Mutating a nanobody against a DUF3782 domain-containing protein

The target is a DUF3782 domain-containing protein from the TACK group.

Target sequence: MLEIYKHALEERGIEPGRVEKFVYIDDGRYYRPGARIEVDVYIHDGKTYLLEVKPRAELEDVEWFYEKAQIVEKILGRKADKLIIVAVNIDREELERAEKLGIDAIYGAVIE

Starting nanobody, numbered sequentially along the chain: EVQLVESGGGLVQAGGSLRLSCVASGITIDGDIMAWYRQPPGNERDWVATITEFRTEYADSVKGRFTVSRDNAKNTLYLQMNSLEPEDTATYYCWDLNAAIWGQGTLVTVSS

A model of the two together, with the target as the first chain:
């Protein structure tokens, strides 16, 4: 999926092949027991980018990504330089929420 | 200096109610991921509830009986506890993700 948006990622300084999955199963230390904290991470040249990749991004996805990002920053001991959501389709409300939260969006189409 | 101070604990009969408060100083809690934990006598600290800017989550054992909320103007986190059971007996702690600190705790004792 990231290869579809290779040019958009490269414009943001991200090589798609260097993006790695980060997964943490919370034991209740950060959010709640059993929570799956999963994001994609790009760390290169002192920059840390966190990404959420979804075929369709809905409002809860952006809000949860924002919350996960705060948790992942604590786990890694690093502040994210950019938060990016990557989607084929993104709902209008989701895109607006991402803008308010300072989350950059890469997408194919906005759904009504 | 950053502090969280819990209060509102005490002795209550089963079926009763209490409201715990956690007053923050040295930080603004608005929008922070915050949680309540409890430590029953002789046991490990257990997760009770989490609040974020967008949602609340509860341990199964307290769902429907406990409500976490926050008053940003008073910089205070609350835990409303209803229908208390002897198994709810514990020291209750407030926690803030951004500050990574615990309060000193407030003891709740629920008698049969």
């Amino acid at each position: 999926m990231l290869e579809i948006y290779k040019h958009a990622l490269e414009e943001r300084g991200i090589e798609p092949g260097r993006v790695e999955k980060f997964v943490y199963i919370d034991d209740g230390r950060y959010y709640r027991p059993g929570a799956r904290i999963e994001v994609d991470v790009y760390i290169h040249d002192g920059k840390t980018y966190l990404l959420e990749v979804k075929p369709r991004a809905e409002l809860e996805d952006v809000e949860w990504f924002y919350e996960k990002a705060q948790i992942v920053e604590k786990i890694l001991g690093r502040k994210a330089d950019k938060l990016i959501i990557v989607a084929v389709n993104i709902d209008r409300e989701e895109l607006e929420r991402a803008e308010k939260l300072g989350i950059d969006a890469i997408y194919g189409a906005v759904i009504e | 200096e950053v502090q969280l101070v819990e209060s509102g604990g005490g002795l209550v009969q089963a079926g009763g109610s209490l409201r715990l408060s956690c007053v923050a100083s040295g930080i603004t809690i608005d929008g922070d991921i915050m949680a309540w934990y409890r430590q029953p006598p002789g046991n490990e600290r257990d997760w009770v509830a989490t609040i974020t800017e967008f949602r609340t989550e509860y341990a199964d054992s307290v769902k429907g009986r406990f409500t976490v909320s926050r008053d940003n103007a008073k910089n205070t986190l609350y835990l409303q506890m209803n229908s208390l059971e002897p198994e709810d007996t514990a020291t209750y702690y407030c926690w803030d993700l951004n500050a990574a600190i615990w309060g000193q705790g407030t003891l709740v004792t629920v008698s049969s």

Every structure here is computed, and every verdict on binding is drawn from those predictions rather than from measurement.

Q: What does E53F+F54L do to CDR2 of the starting nanobody?

A: It is predicted to impair binding greatly. Binder F54 originally rests against target E63, E67 and L101, while binder E53 only grazes target Y66 and E67. The candidate has no reliable placement on the target, and either mutation could be responsible.

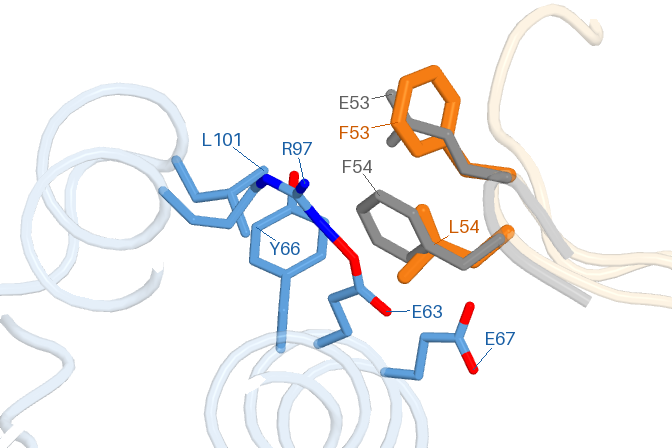
E53F+F54L near target E63, Y66, E67, R97 and L101, with old side chains gray, new ones orange and target residues blue. Here and below, any dashes link polar atoms that lie close in one sampled model; the text goes by what most predictions agree on, which may be fewer bonds.

Q: With those target glutamates nearby, how does F54R alone fare?

A: It is strongly disfavored by the calculation. Arginine could in principle pair with target E63 or E67, but no dependable complex emerges. The phenyl ring's packing may matter more here than complementary charge.

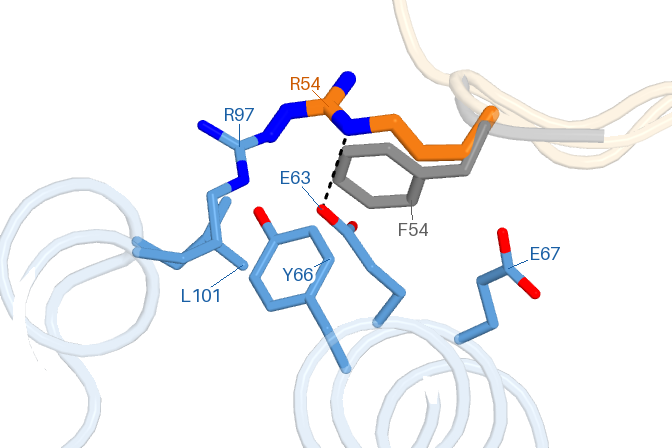
F54R beside target E63, Y66, E67, R97 and L101.

Q: And lysine, in F54K?

A: This candidate is expected to be a much weaker binder, again without a trustworthy pose. Both flexible cations fall short, suggesting that the patch formed by target L101 and the glutamates' carbon stems prefers a flat, nonpolar partner.

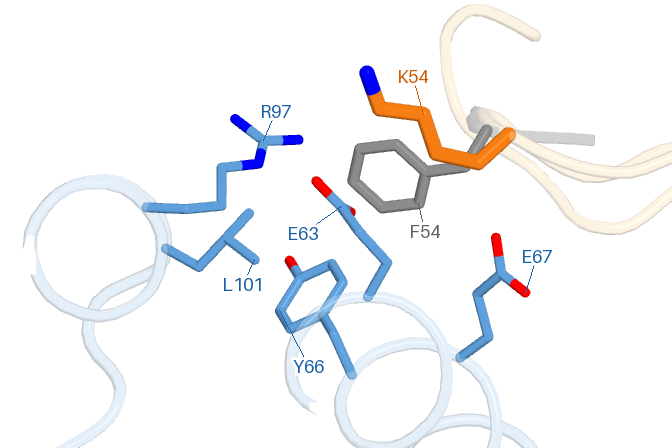
F54K beside target E63, Y66, E67, R97 and L101.

Q: What about R55K+E57D, which preserves both charges in CDR2?

A: The score is essentially level. Binder R55 forms salt bridges with target E63 and E67, whereas K55 lies against target Y31 and W64. Binder D57 keeps the glutamate's hydrogen bond to target Y31 and salt bridge to R32. The bridges from position 55 seem replaceable, and the starting design remains the incumbent.

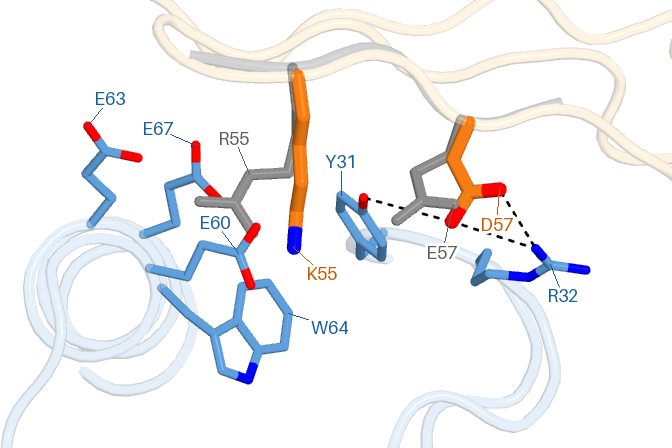
R55K+E57D among target Y31, R32, E60, E63, W64 and E67.

Q: How does T52K+L97M, spanning CDR2 and CDR3, compare?

A: It is far inferior by the score. In the incumbent, T52 sits against target Y31 and hydrogen-bonds to E67, while binder L97 meets target Y30, Q70, I71 and K74. The candidate cannot be placed with confidence. Lysine may crowd the threonine's site, but methionine's part is not separated out.

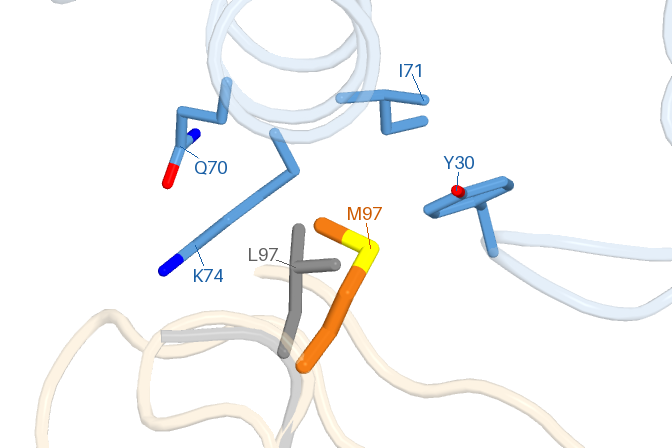
L97M, overlaid on the earlier design's pose, with target Y30, Q70, I71 and K74.

Q: What follows from T50N+N98Y?

A: The pair is predicted to diminish binding. In CDR2, N50 keeps threonine's hydrogen bond to the target Y31 backbone, and in CDR3, Y98 adds a hydrogen bond to target Q70. However, framework Y37 loses its packing on target G28, and framework W47 its bond to the Y31 backbone. The added contacts may come at the cost of fit elsewhere.

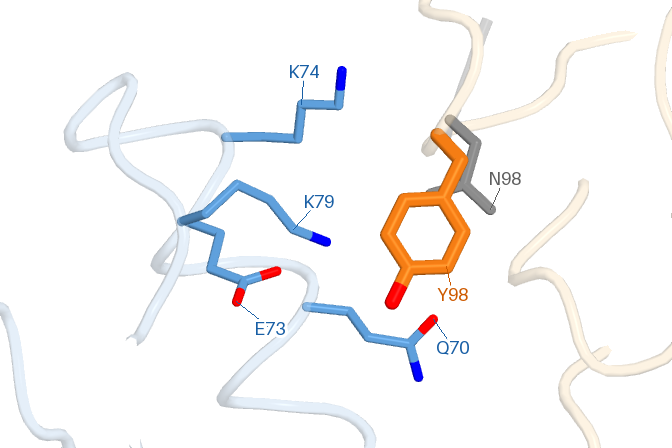
N98Y near target Q70, E73, K74 and K79.

Q: What happens with T52S+L97I?

A: It is favored by the calculation and becomes the incumbent. The smaller S52 keeps the hydrogen bond to target E67, and the backbones of binder E53 and F54 now bond to that glutamate too. Binder I97 leaves target Y30 but keeps Q70, I71 and K74, taking over N98's backbone bond to K74. Binder R55's bridge to target E63 and E57's bond to target Y31 disappear. CDR2 may settle better around E67, though neither mutation can claim the credit alone.

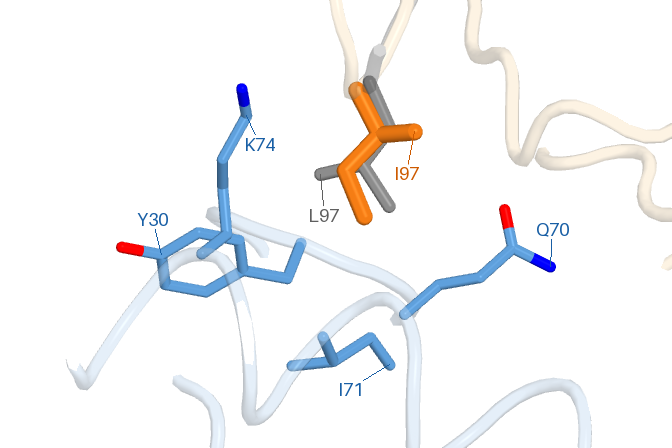
L97I against target Y30, Q70, I71 and K74.

Q: On this new incumbent, what is the effect of E53W?

A: It is expected to give a weaker binder. Tryptophan reaches target L101, but position 53 loses its backbone hydrogen bond to target E67. The bulky indole may fit this edge of the site awkwardly.

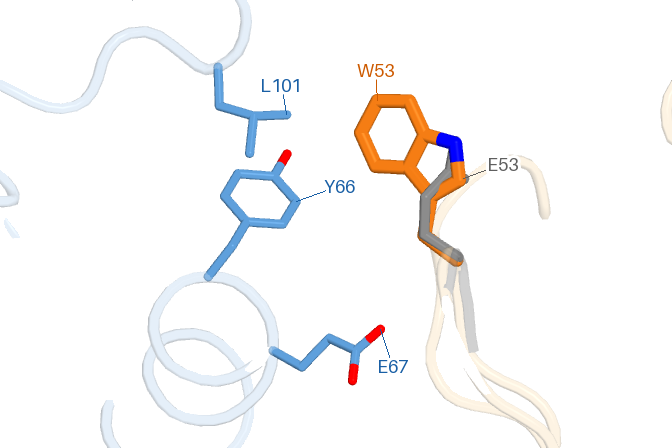
E53W near target Y66, E67 and L101.

Q: And E53L+A100D?

A: This pair is predicted to improve binding and is carried forward. Binder L53 also gives up the backbone bond, but nestles against target Y66. In CDR3, where A100 had no lasting contact, D100 forms salt bridges with target R29 and K74. Leucine against an aromatic ring and an acid beside basic residues are both plausible contributors.

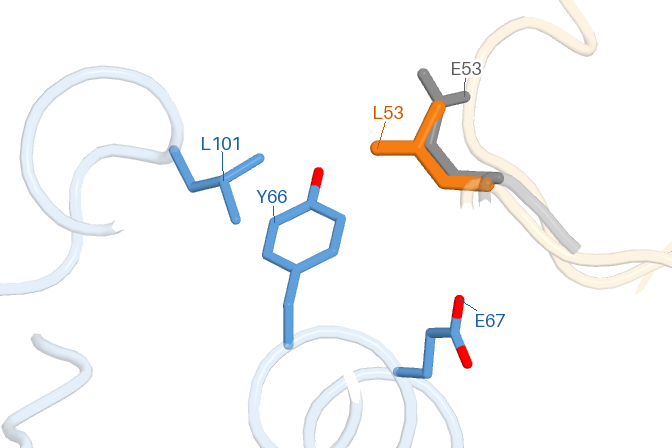
E53L near target Y66, E67 and L101.

Q: Where does G31A+D100W lead?

A: It is predicted to diminish binding sharply. Binder W100 touches target Y30 but cannot make aspartate's salt bridges to R29 and K74. In CDR1, binder G31 has a backbone hydrogen bond to target Q70, which A31 merely brushes. Either loss could account for the drop.

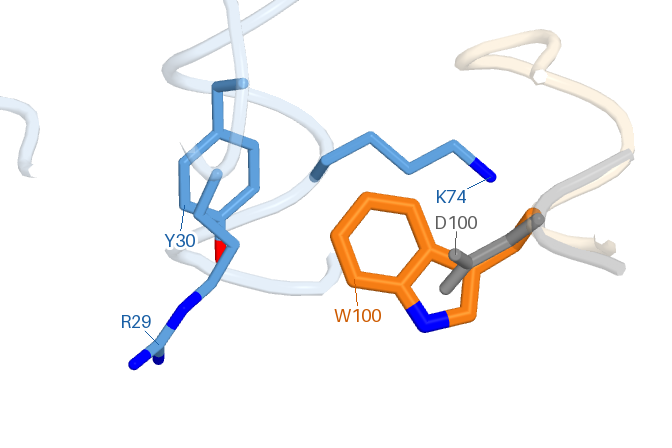
D100W near target R29, Y30 and K74.

Q: How is T50F judged?

A: It is inferior by the score. Phenylalanine still touches target Y31, but threonine's hydrogen bond to that residue's backbone is gone, as is binder F54's backbone bond to target E67. A ring has no hydroxyl to offer, and its bulk probably nudges CDR2 aside.

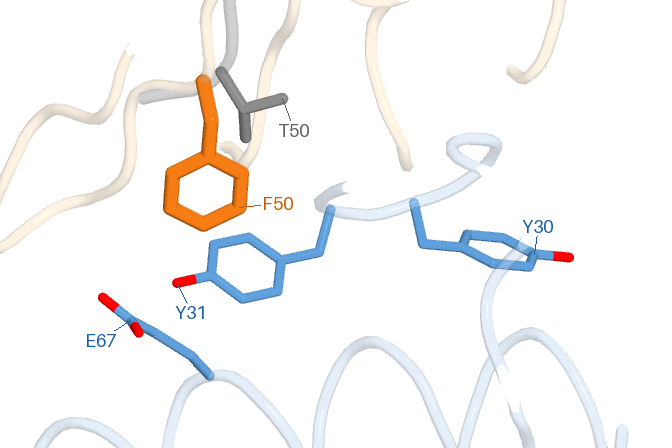
T50F near target Y30, Y31 and E67.

Q: What about a small, charged residue there, T50D?

A: It is heavily disfavored by the calculation. Position 50 again loses its bond to the target Y31 backbone, and framework Y37 and W47 lose theirs to the backbones of target G28 and Y31. A carboxylate cannot donate a hydrogen bond and is costly to bury, which may explain the larger penalty.

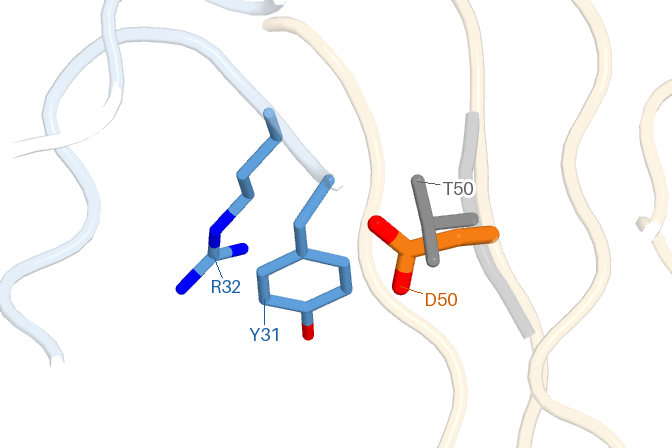
T50D near target Y31 and R32.

Q: What does S52R make of the neighboring target E67?

A: The mutation is predicted to impair binding. Arginine forms a salt bridge with E67 and reaches target W64, yet binder Y37, W47 and T50 all lose hydrogen bonds to the backbone of the target's G28–Y31 loop. The long side chain seems to pry that region away, outweighing its charge pairing.

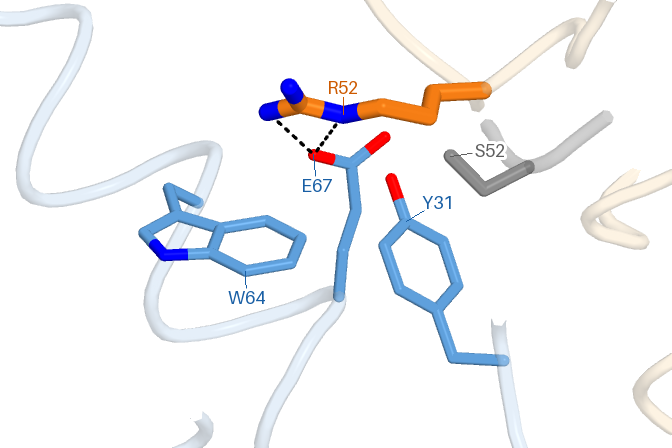
S52R among target Y31, W64 and E67.

Q: How does L53F compare with the incumbent?

A: Predicted binding is about unchanged, so L53 stays. Phenylalanine lies against target Y66 as leucine does, and binder F54 now touches Y66 too. This tolerance hints that F54L was the trouble in the first candidate, although the background differs.

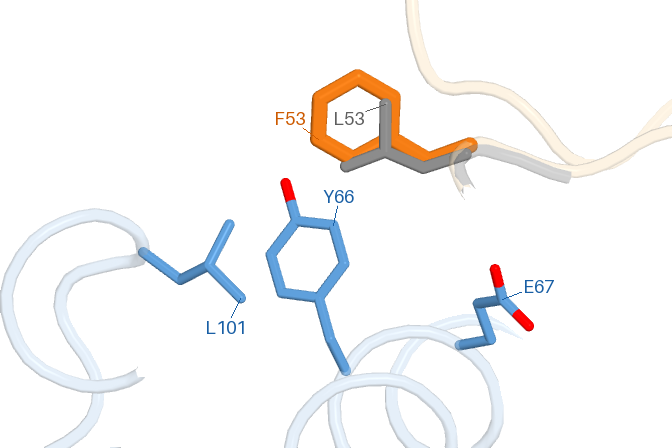
L53F near target Y66, E67 and L101.

Q: What do the aromatic rings of T50Y+R55F bring?

A: The result is expected to be a far weaker binder. Binder Y50 touches target Y30 and Y31 and hydrogen-bonds to E67, but drops the bond to the Y31 backbone. Binder F55 spreads over target E60, E63, W64 and E67, surrendering arginine's salt bridge to E67. Broader packing apparently fails to repay the lost polar contacts, with the blame unassigned.

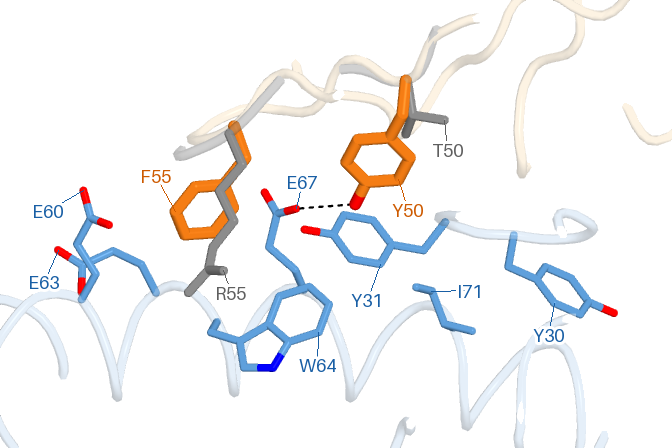
T50Y+R55F among target Y30, Y31, E60, E63, W64, E67 and I71.

Q: What comes of I33N in CDR1?

A: It is predicted to boost binding and becomes the incumbent. Binder I33 leans on target Y31, Q70 and I71, with a backbone bond to Q70. N33 instead hydrogen-bonds to the backbone of target Y30, while binder E57 regains its bond to target Y31 and W95 meets target G28. An amide seems well suited to this loop backbone. The hydrogen bonds from framework Y37 and W47 vanish here too, so their loss alone cannot explain the earlier setbacks.

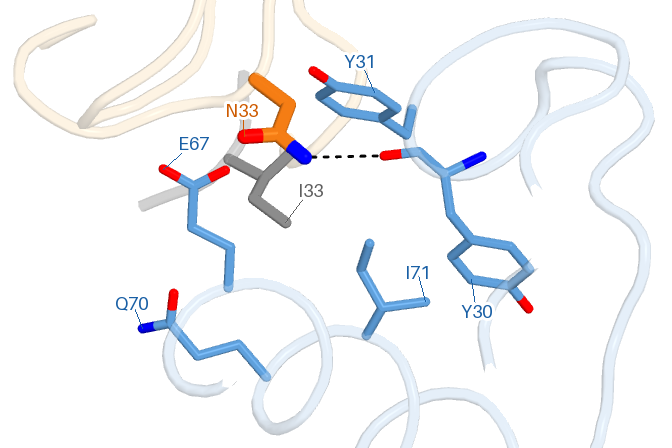
I33N near target Y30, Y31, E67, Q70 and I71.

The best design overall carries I33N+T52S+E53L+L97I+A100D. It is far superior to the start by the score, and its interface is predicted with confidence.

Final sequence: EVQLVESGGGLVQAGGSLRLSCVASGITIDGDNMAWYRQPPGNERDWVATISLFRTEYADSVKGRFTVSRDNAKNTLYLQMNSLEPEDTATYYCWDINADIWGQGTLVTVSS

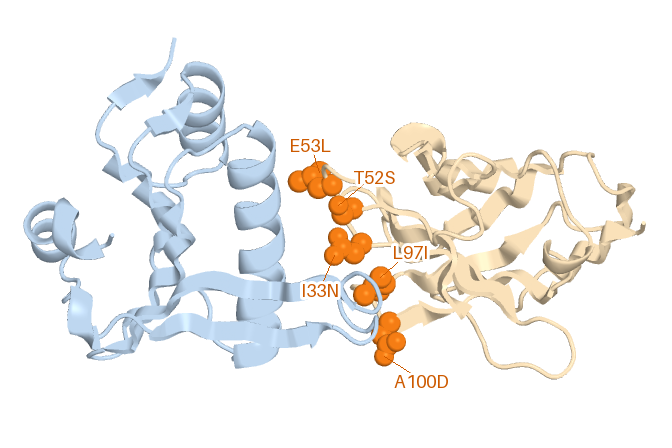
The final complex, with the target pale blue, the binder pale orange and the side chains that differ from the start as orange spheres.

So what does this target want? Along its G28–P33 loop, the predictions favor compact, neutral hydrogen-bonding side chains: binder N33 for the Y30 backbone and T50 for the Y31 backbone. Acids complement the loop's arginines, with glutamate or aspartate at binder 57 for R32 and aspartate at 100 for R29. Binder W47, W95 and I97 supply nonpolar packing, with I97 ending up against target Y30 and Y31.

On the helical surface, the predictions favor a small hydroxyl at binder 52 for target E67, leucine or phenylalanine at 53 for Y66, and phenylalanine at 54 for E63, E67 and L101. Arginine or lysine appears acceptable at binder 55. They disfavor rings or an acid at 50, long cations at 52 or 54, and tryptophan at 53. A new salt bridge or broader contact is not expected to help if it disturbs the surrounding fit.